Q: The target is the Toprim domain of DNA primase DnaG from Sulfolobus acidocaldarius: PELIIVEGRADVINLLRYGYKNVIAVEGATGKIPQTLVDLTKQKKAVIAFLDGDHGGDLILKELLSSNIKLDYVARAPT

The starting nanobody, numbered sequentially like the target, is: DVQLVESGGGLVQPGGSLRLSCAASGRTSSLYAMGWFRQAPGKEREFIGAIELRSGNTYYALSEYGRFTISRDNSKNTLYLQMNSLRPEDTAVYYCAASRTPGLLYEENADYWGQGTLVTVSS

Backbone model:
Amino acid sequence: PELIIVEGRADVINLLRYGYKNVIAVEGATGKIPQTLVDLTKQKKAVIAFLDGDHGGDLILKELLSSNIKLDYVARAPT
Amino acid sequence: DVQLVESGGGLVQPGGSLRLSCAASGRTSSLYAMGWFRQAPGKEREFIGAIELRSGNTYYALSEYGRFTISRDNSKNTLYLQMNSLRPEDTAVYYCAASRTPGLLYEENADYWGQGTLVTVSS
């Protein structure tokens, strides 16, 4: 159903434990979002960027928005 | 049963800020999500954002990210929507909604709705 994009590999493992499927990390935010991820987001009904922290998460969001990915929601953990 | 009551709507100038409240009462322990929708005249109701009550995670429609913030008080019976940098296009009736179903909050799976509070952004 949904695709969840997270910052790192620990976030993937944590979300999979809670029963979420289709969780992908954009580890090493190098400014190059893979075309395979872009294509995958176009196949999904809902794409969520789940971002921790203020600064690091904002940088990753900026990278995602500058690519051609389909992004529908932004999620944040509580402060 | 659950009742939701919105408050805080009114007239505000462009560029201004407004905080909406949604007081929940009744069997609120059954809820998994609470959130906000809005409906401008002649348009379909659209999702703004929500909180997953167990985790406290918030999520927002991308179009509203950065201007609107969802929070709740320590009692967890009141949900807030902080709206900043308001524009005339934000004029709408704002609705609080809640769901007893795990997962994302959609209009179709919202079990409870408030009556709405009108926000008018105009000079």

A: Every structure and outcome here is computed, and none rests on a binding measurement.

Q: What do the substitutions S55F and T58W do in the binder's CDR2 loop?

A: Ser55 grazes target Pro78, and Thr58 shares a backbone hydrogen bond with target Arg76. Predicted affinity decreases sharply, so the starting design remains the baseline. The mutant cannot be placed reliably on the target; two bulky rings may be too much here.

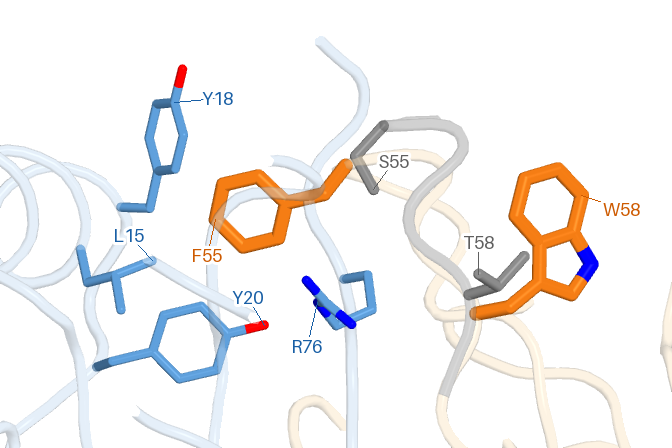
S55F and T58W, with old side chains gray, new ones orange, and target Leu15, Tyr18, Tyr20 and Arg76 blue. In every panel, a dashed line is a polar contact in that particular model; the discussion ignores those that don't recur across predictions.

Q: And Y59F, also in CDR2?

A: Tyr59 rests against target Ala75. Removing its hydroxyl is predicted to strengthen binding, and this mutant becomes the baseline. Phe59 contacts target Tyr20 and Ile48 as well as Ala75, while binder Tyr65 gains target Leu51. A plain hydrocarbon ring probably suits this largely nonpolar patch, where a hydroxyl would be costly to bury.

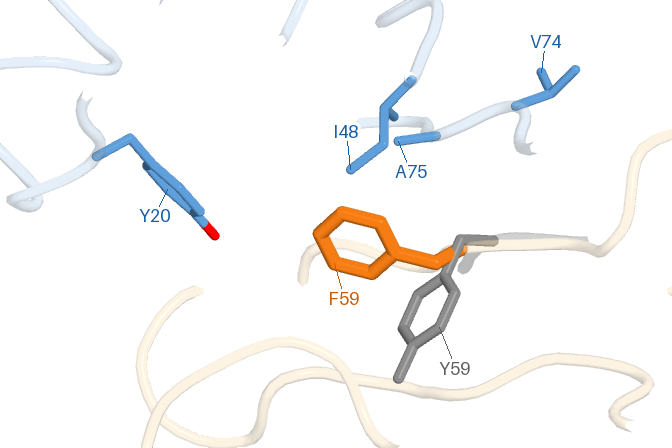
Y59F with target Tyr20, Ile48, Val74 and Ala75.

Q: What about E52D with the reversal F59Y, both in CDR2?

A: Glu52 hydrogen-bonds to target Tyr20, and Phe59 lies on the patch just described. The pair is strongly disfavored by the calculation. Asp52 keeps the bond, but Tyr59 loses its packing against Tyr20, and binder Tyr65 leaves target Leu51. The restored hydroxyl likely contributes, and the shorter acid may too.

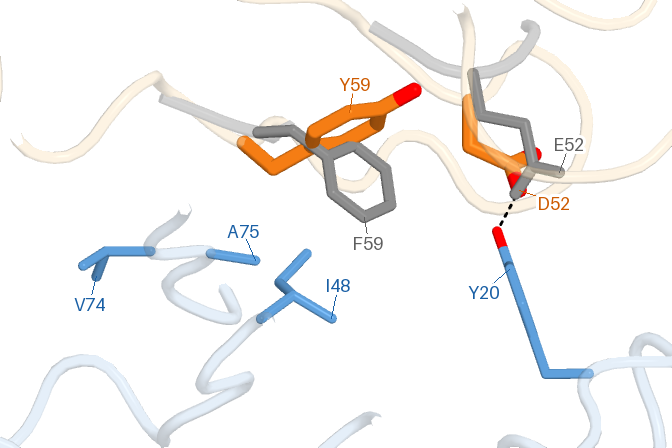
F59Y and E52D with target Tyr20, Ile48, Val74 and Ala75.

Q: Suppose Y32T in CDR1 is combined with P102R, N109D and D111Y in CDR3?

A: None of the original residues touches the target consistently. Predicted affinity increases, and all four substitutions enter the baseline. The new residues make no lasting contact either, though binder Leu105 now meets target Glu2 and Tyr73. CDR3 may settle differently, but no single substitution can be credited.

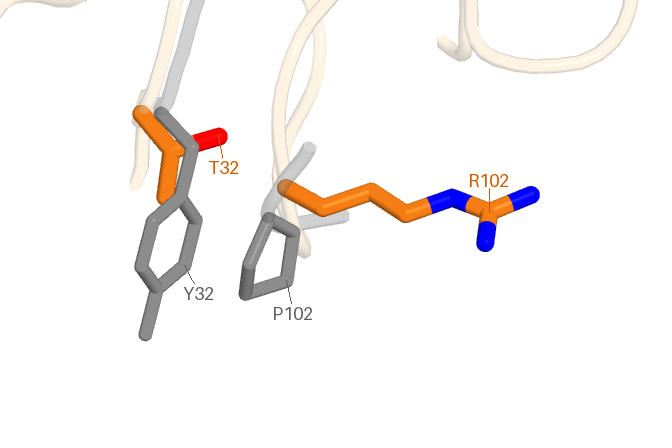
P102R and Y32T, with no target residue near enough to show.

Q: How about S55G in CDR2 with S99G in CDR3?

A: In this baseline Ser55 leans on target Tyr18, while Ser99 has no stable contact. The pair is predicted to stabilize the complex and is carried forward. Gly55 only brushes target Tyr18 and Pro78, but binder Thr58 and Arg102 gain hydrogen bonds to the backbones of target Arg76 and Tyr18, respectively. Binder Leu104 picks up target Ile48 as Leu105 loses its contacts. Either glycine might give its loop freedom to adjust.

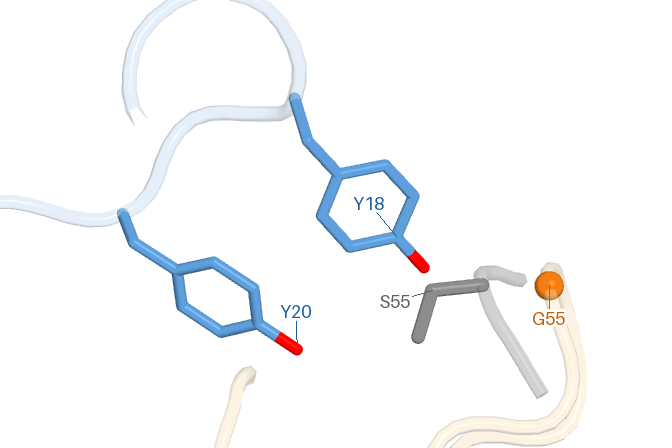
S55G with target Tyr18 and Tyr20.

Q: What happens with F59V and R102K?

A: Phe59 covers target Tyr20, Ile48 and Ala75; Arg102, besides its hydrogen bond, lies along target Tyr18, Gly19 and Tyr20. This mutant is predicted to weaken binding. Val59 reaches only Ala75, Lys102 merely skims the tyrosines, and binder Glu52 and Asn57 lose their bonds to Tyr20. The missing ring, the missing guanidinium group or both could be responsible.

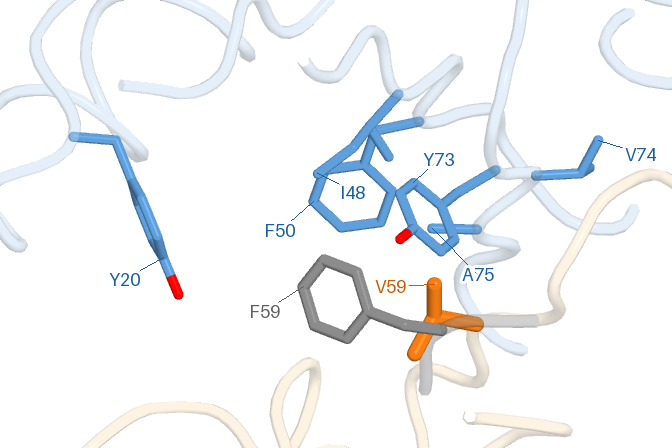
F59V with target Tyr20, Ile48, Phe50 and Ala75.

Q: Does L31I in CDR1 matter?

A: Leu31 has no regular partner on the target. Predicted affinity is essentially unchanged, so the baseline stays. Ile31 finds no partner either, presumably why its different branching matters little.

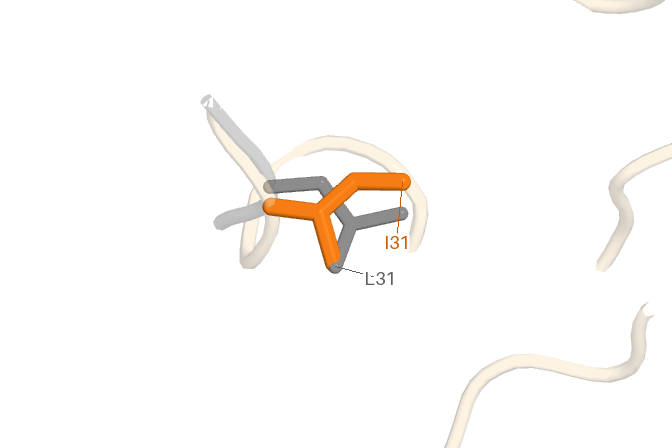
L31I, with no target residue close enough to draw.

Q: And G55K in CDR2?

A: Gly55 lightly touches target Tyr18 and Pro78. The calculation shows no real preference, and glycine is kept. Lys55 lies against Tyr18, and binder Arg102 gains a backbone hydrogen bond to target Tyr20 while binder Glu52 loses hold of that residue. These shifts may cancel, and position 55 does not appear to require glycine.

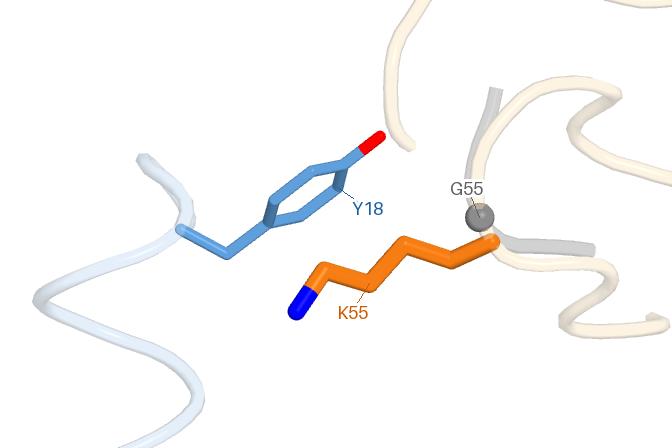
G55K beside target Tyr18.

Q: What if CDR2 takes E52D, R54Y, G56E and N57H together?

A: Glu52 hydrogen-bonds to target Tyr18 and Tyr20, and the backbone of Arg54 to Tyr18. Gly56 grazes target Arg76 and Pro78; Asn57 bonds to Tyr20 and touches target Phe50. Predicted binding stays about level, leaving the baseline in place. Asp52 and His57 both bond to Tyr20, Tyr54 meets Tyr18, and Glu56 meets Pro78. His57 also nestles among target Leu15, Tyr18, Tyr20 and Phe50. The gains may be offset as binder Thr58 loses its added bond to Arg76 and binder Arg102 lifts off Tyr20.

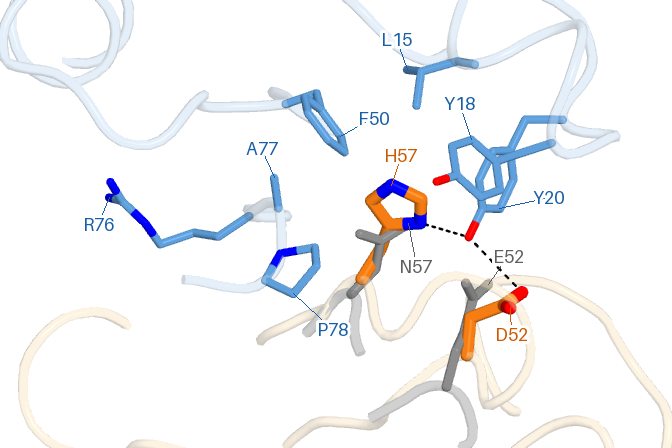
N57H and E52D with target Leu15, Tyr18, Tyr20 and Phe50.

Q: How do E52D and F59Y fare on the present baseline?

A: Glu52 bonds to target Tyr18 and Tyr20, and Phe59 spans target Tyr20, Ile48 and Ala75. The pair is predicted to impair binding. Asp52 holds only Tyr18, while Tyr59 hydrogen-bonds to Tyr20 but packs against Ala75 alone. Binder Asn57 and Thr58 also lose hydrogen bonds. The new polar contact apparently cannot repay these losses.

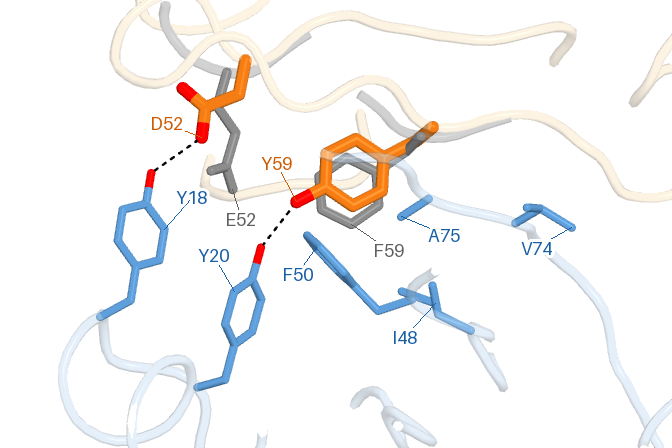
F59Y and E52D with target Tyr18, Tyr20, Ile48 and Ala75.

Q: What about R54L, G56A and F59G in CDR2, plus Y106D in CDR3?

A: Arg54 bonds through its backbone to target Tyr18, Gly56 skims target Arg76 and Pro78, Phe59 fills its nonpolar patch, and Tyr106 lies against target Glu2 and hydrogen-bonds to it. Predicted affinity decreases greatly. Leu54 and Asp106 have no lasting contacts, and Ala56 and Gly59 only faint ones. Removing the ring at 59 and placing an acid near Glu2 are both plausible causes.

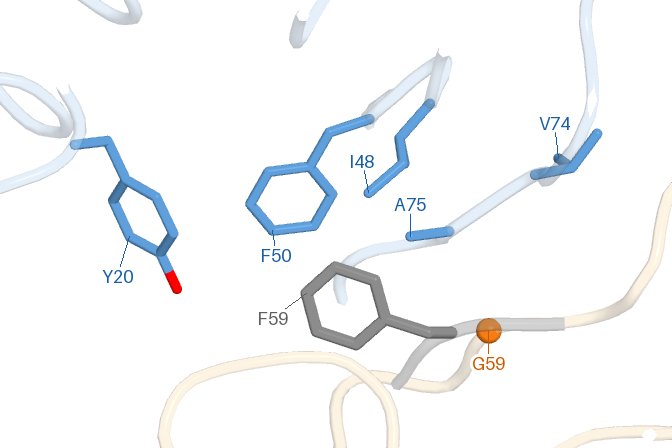
F59G with target Tyr20, Ile48, Phe50 and Ala75.

Q: And L104I in CDR3?

A: Leu104 sits against target Ile48 and Tyr73. The substitution is neutral in the calculation, and leucine stays. Ile104 keeps both contacts, suggesting that either aliphatic shape fits.

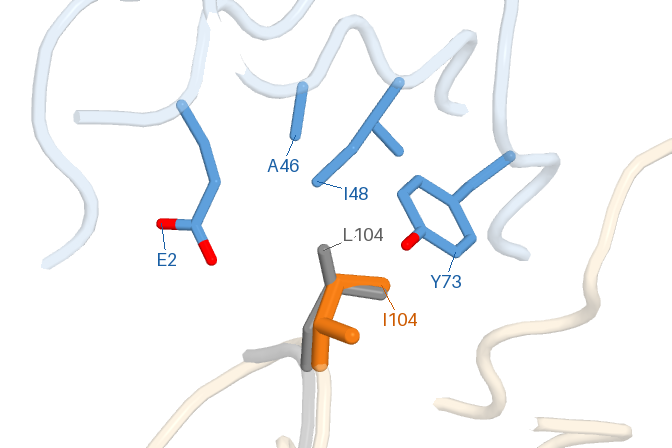
L104I with target Glu2, Ala46, Ile48 and Tyr73.

Q: What does N57E do together with L104W?

A: Asn57 bonds to target Tyr20 and touches target Phe50, while Leu104 has the contacts just named. This mutant is predicted to destabilize the complex severely. Glu57 keeps Phe50 but not the bond, Trp104 keeps only target Ile48, and binder Glu52 loses Tyr20. A second acid near Glu52 may upset the hydrogen bonding, or tryptophan may be too large.

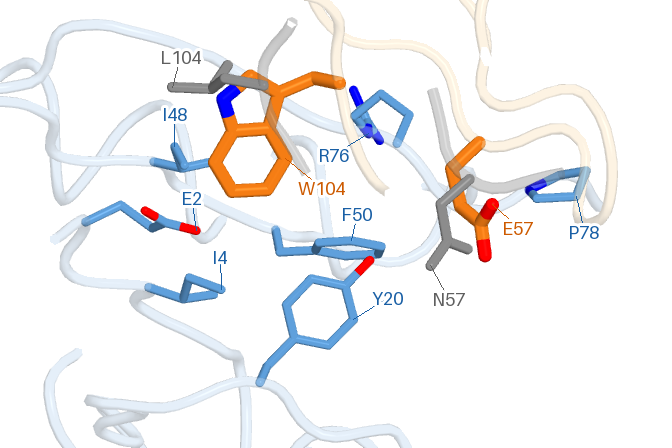
N57E and L104W with target Glu2, Tyr20, Ile48 and Phe50.

Q: How about E52R, F59W, R102F and Y106K, across CDR2 and CDR3?

A: Glu52 and Arg102 engage target Tyr18 and Tyr20, Phe59 occupies its patch, and Tyr106 holds target Glu2. The set is heavily disfavored by the calculation. Arg52 loses steady contact, Trp59 retains only target Ala75, and Lys106 scarcely reaches Glu2 despite its opposite charge. Phe102 still contacts both tyrosines. The cost is probably spread over several sites.

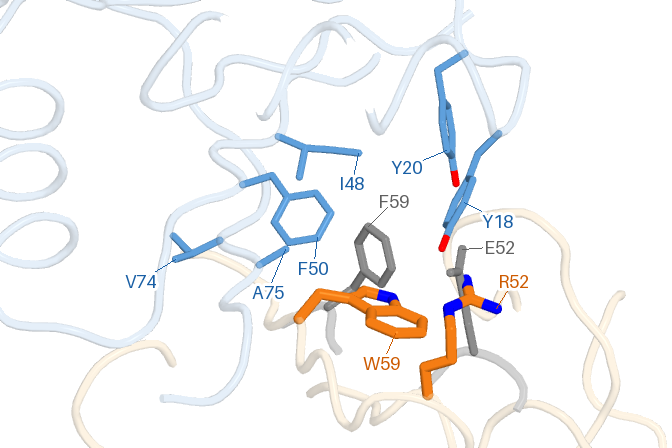
F59W and E52R with target Tyr18, Tyr20, Ile48 and Ala75.

Q: What does E52F do alone?

A: Glu52 hydrogen-bonds to target Tyr18 and Tyr20. Phenylalanine is predicted to weaken binding greatly. It makes no stable contact, and binder Asn57 and Phe59 lose their hold on Tyr20 too. The carboxylate, a good acceptor for tyrosine hydroxyls, seems to organize this corner of the interface.

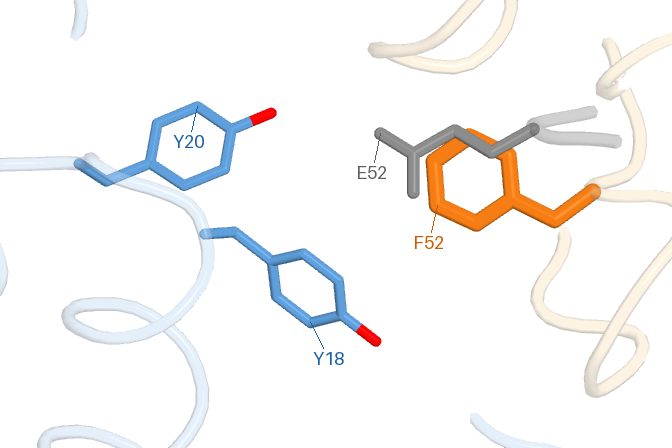
E52F with target Tyr18 and Tyr20.

Q: And E52W?

A: It replaces the same glutamate, with its bonds to the target tyrosines. Predicted affinity again decreases steeply. Trp52 does pack against target Tyr20 and Phe50, but binder Asn57 loses its Tyr20 bond, and binder Phe59 trades target Tyr20 and Ile48 for Phe50. Aromatic bulk appears to be a poor replacement for the hydrogen bonds.

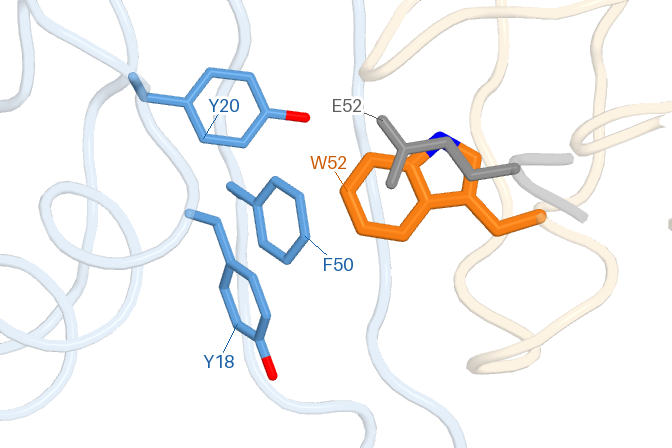
E52W with target Tyr18, Tyr20 and Phe50.

Q: Suppose A33S in CDR1 joins E52D, G55S and F59Y?

A: Ala33 has no consistent contact, Glu52 bonds to target Tyr18 and Tyr20, Gly55 brushes target Tyr18 and Pro78, and Phe59 covers its patch. The combination is predicted to impair binding. Ser33 remains unengaged, Asp52 bonds only to Tyr20, and Ser55 leans on Tyr18. Tyr59 exchanges packing on Tyr20 for a hydrogen bond. This fits the earlier mutants pairing E52D with F59Y, though the serines may contribute.

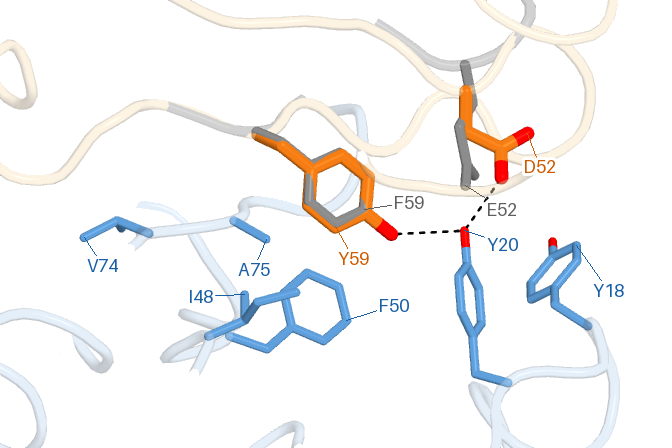
F59Y and E52D with target Tyr18, Tyr20, Ile48 and Ala75.

Q: What about R54Q in CDR2?

A: Arg54 hydrogen-bonds through its backbone to target Tyr18. Predicted affinity hardly moves, and arginine stays. Gln54 makes the same bond, which probably depends little on the side chain.

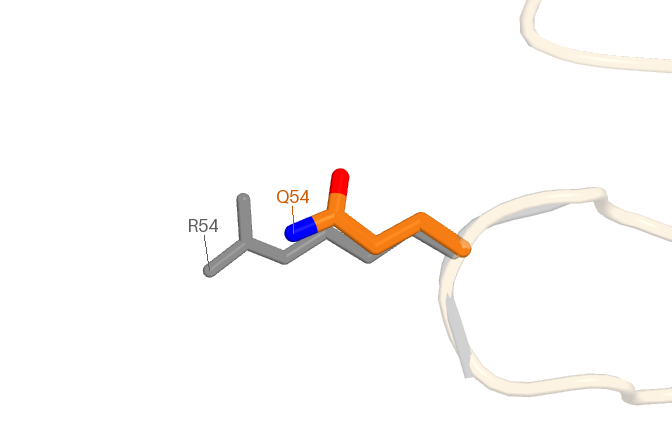
R54Q, with no target residue drawn.

Q: Which design comes out best overall?

A: The baseline carrying Y32T, S55G, Y59F, S99G, P102R, N109D and D111Y has a confidently modelled interface and is predicted to bind far more strongly than the start: DVQLVESGGGLVQPGGSLRLSCAASGRTSSLTAMGWFRQAPGKEREFIGAIELRGGNTFYALSEYGRFTISRDNSKNTLYLQMNSLRPEDTAVYYCAAGRTRGLLYEEDAYYWGQGTLVTVSS

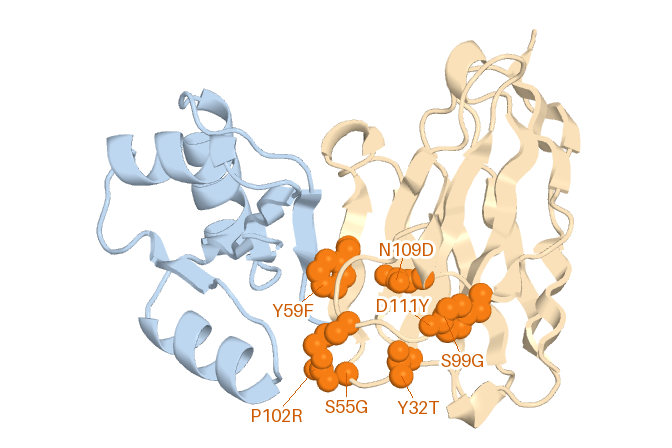
The final complex, with the target pale blue, the binder pale orange and side chains that differ from the start as orange spheres.

Q: So what does this target want from a binder?

A: The predictions favor phenylalanine at binder position 59, against target Tyr20, Ile48 and Ala75, and glutamate at 52, bonding to target Tyr18 and Tyr20. Binder Asn57 and Arg102 also engage this tyrosine pair, and binder Tyr106 bonds to target Glu2, though no mutant isolates these three. Leucine or isoleucine at 104 suits target Ile48 and Tyr73.

The favored design also keeps the backbone pairing of binder Thr58, Tyr60 and Leu62 with target Arg76, Val74 and Asp72. Its framework adds hydrophobic packing that no mutant probes: Phe47 on target Tyr73, Leu62 on target Leu65 and Leu71, and Tyr65 on target Leu51, Leu61 and Val74.

Binder positions 31, 54 and 55 tolerate some variation. The calculation disfavors aromatic residues at 52 and tyrosine at 59, as well as combinations that shrink or enlarge residue 59, charge 106, pair an acid at 57 with tryptophan at 104, or put large rings at both 55 and 58.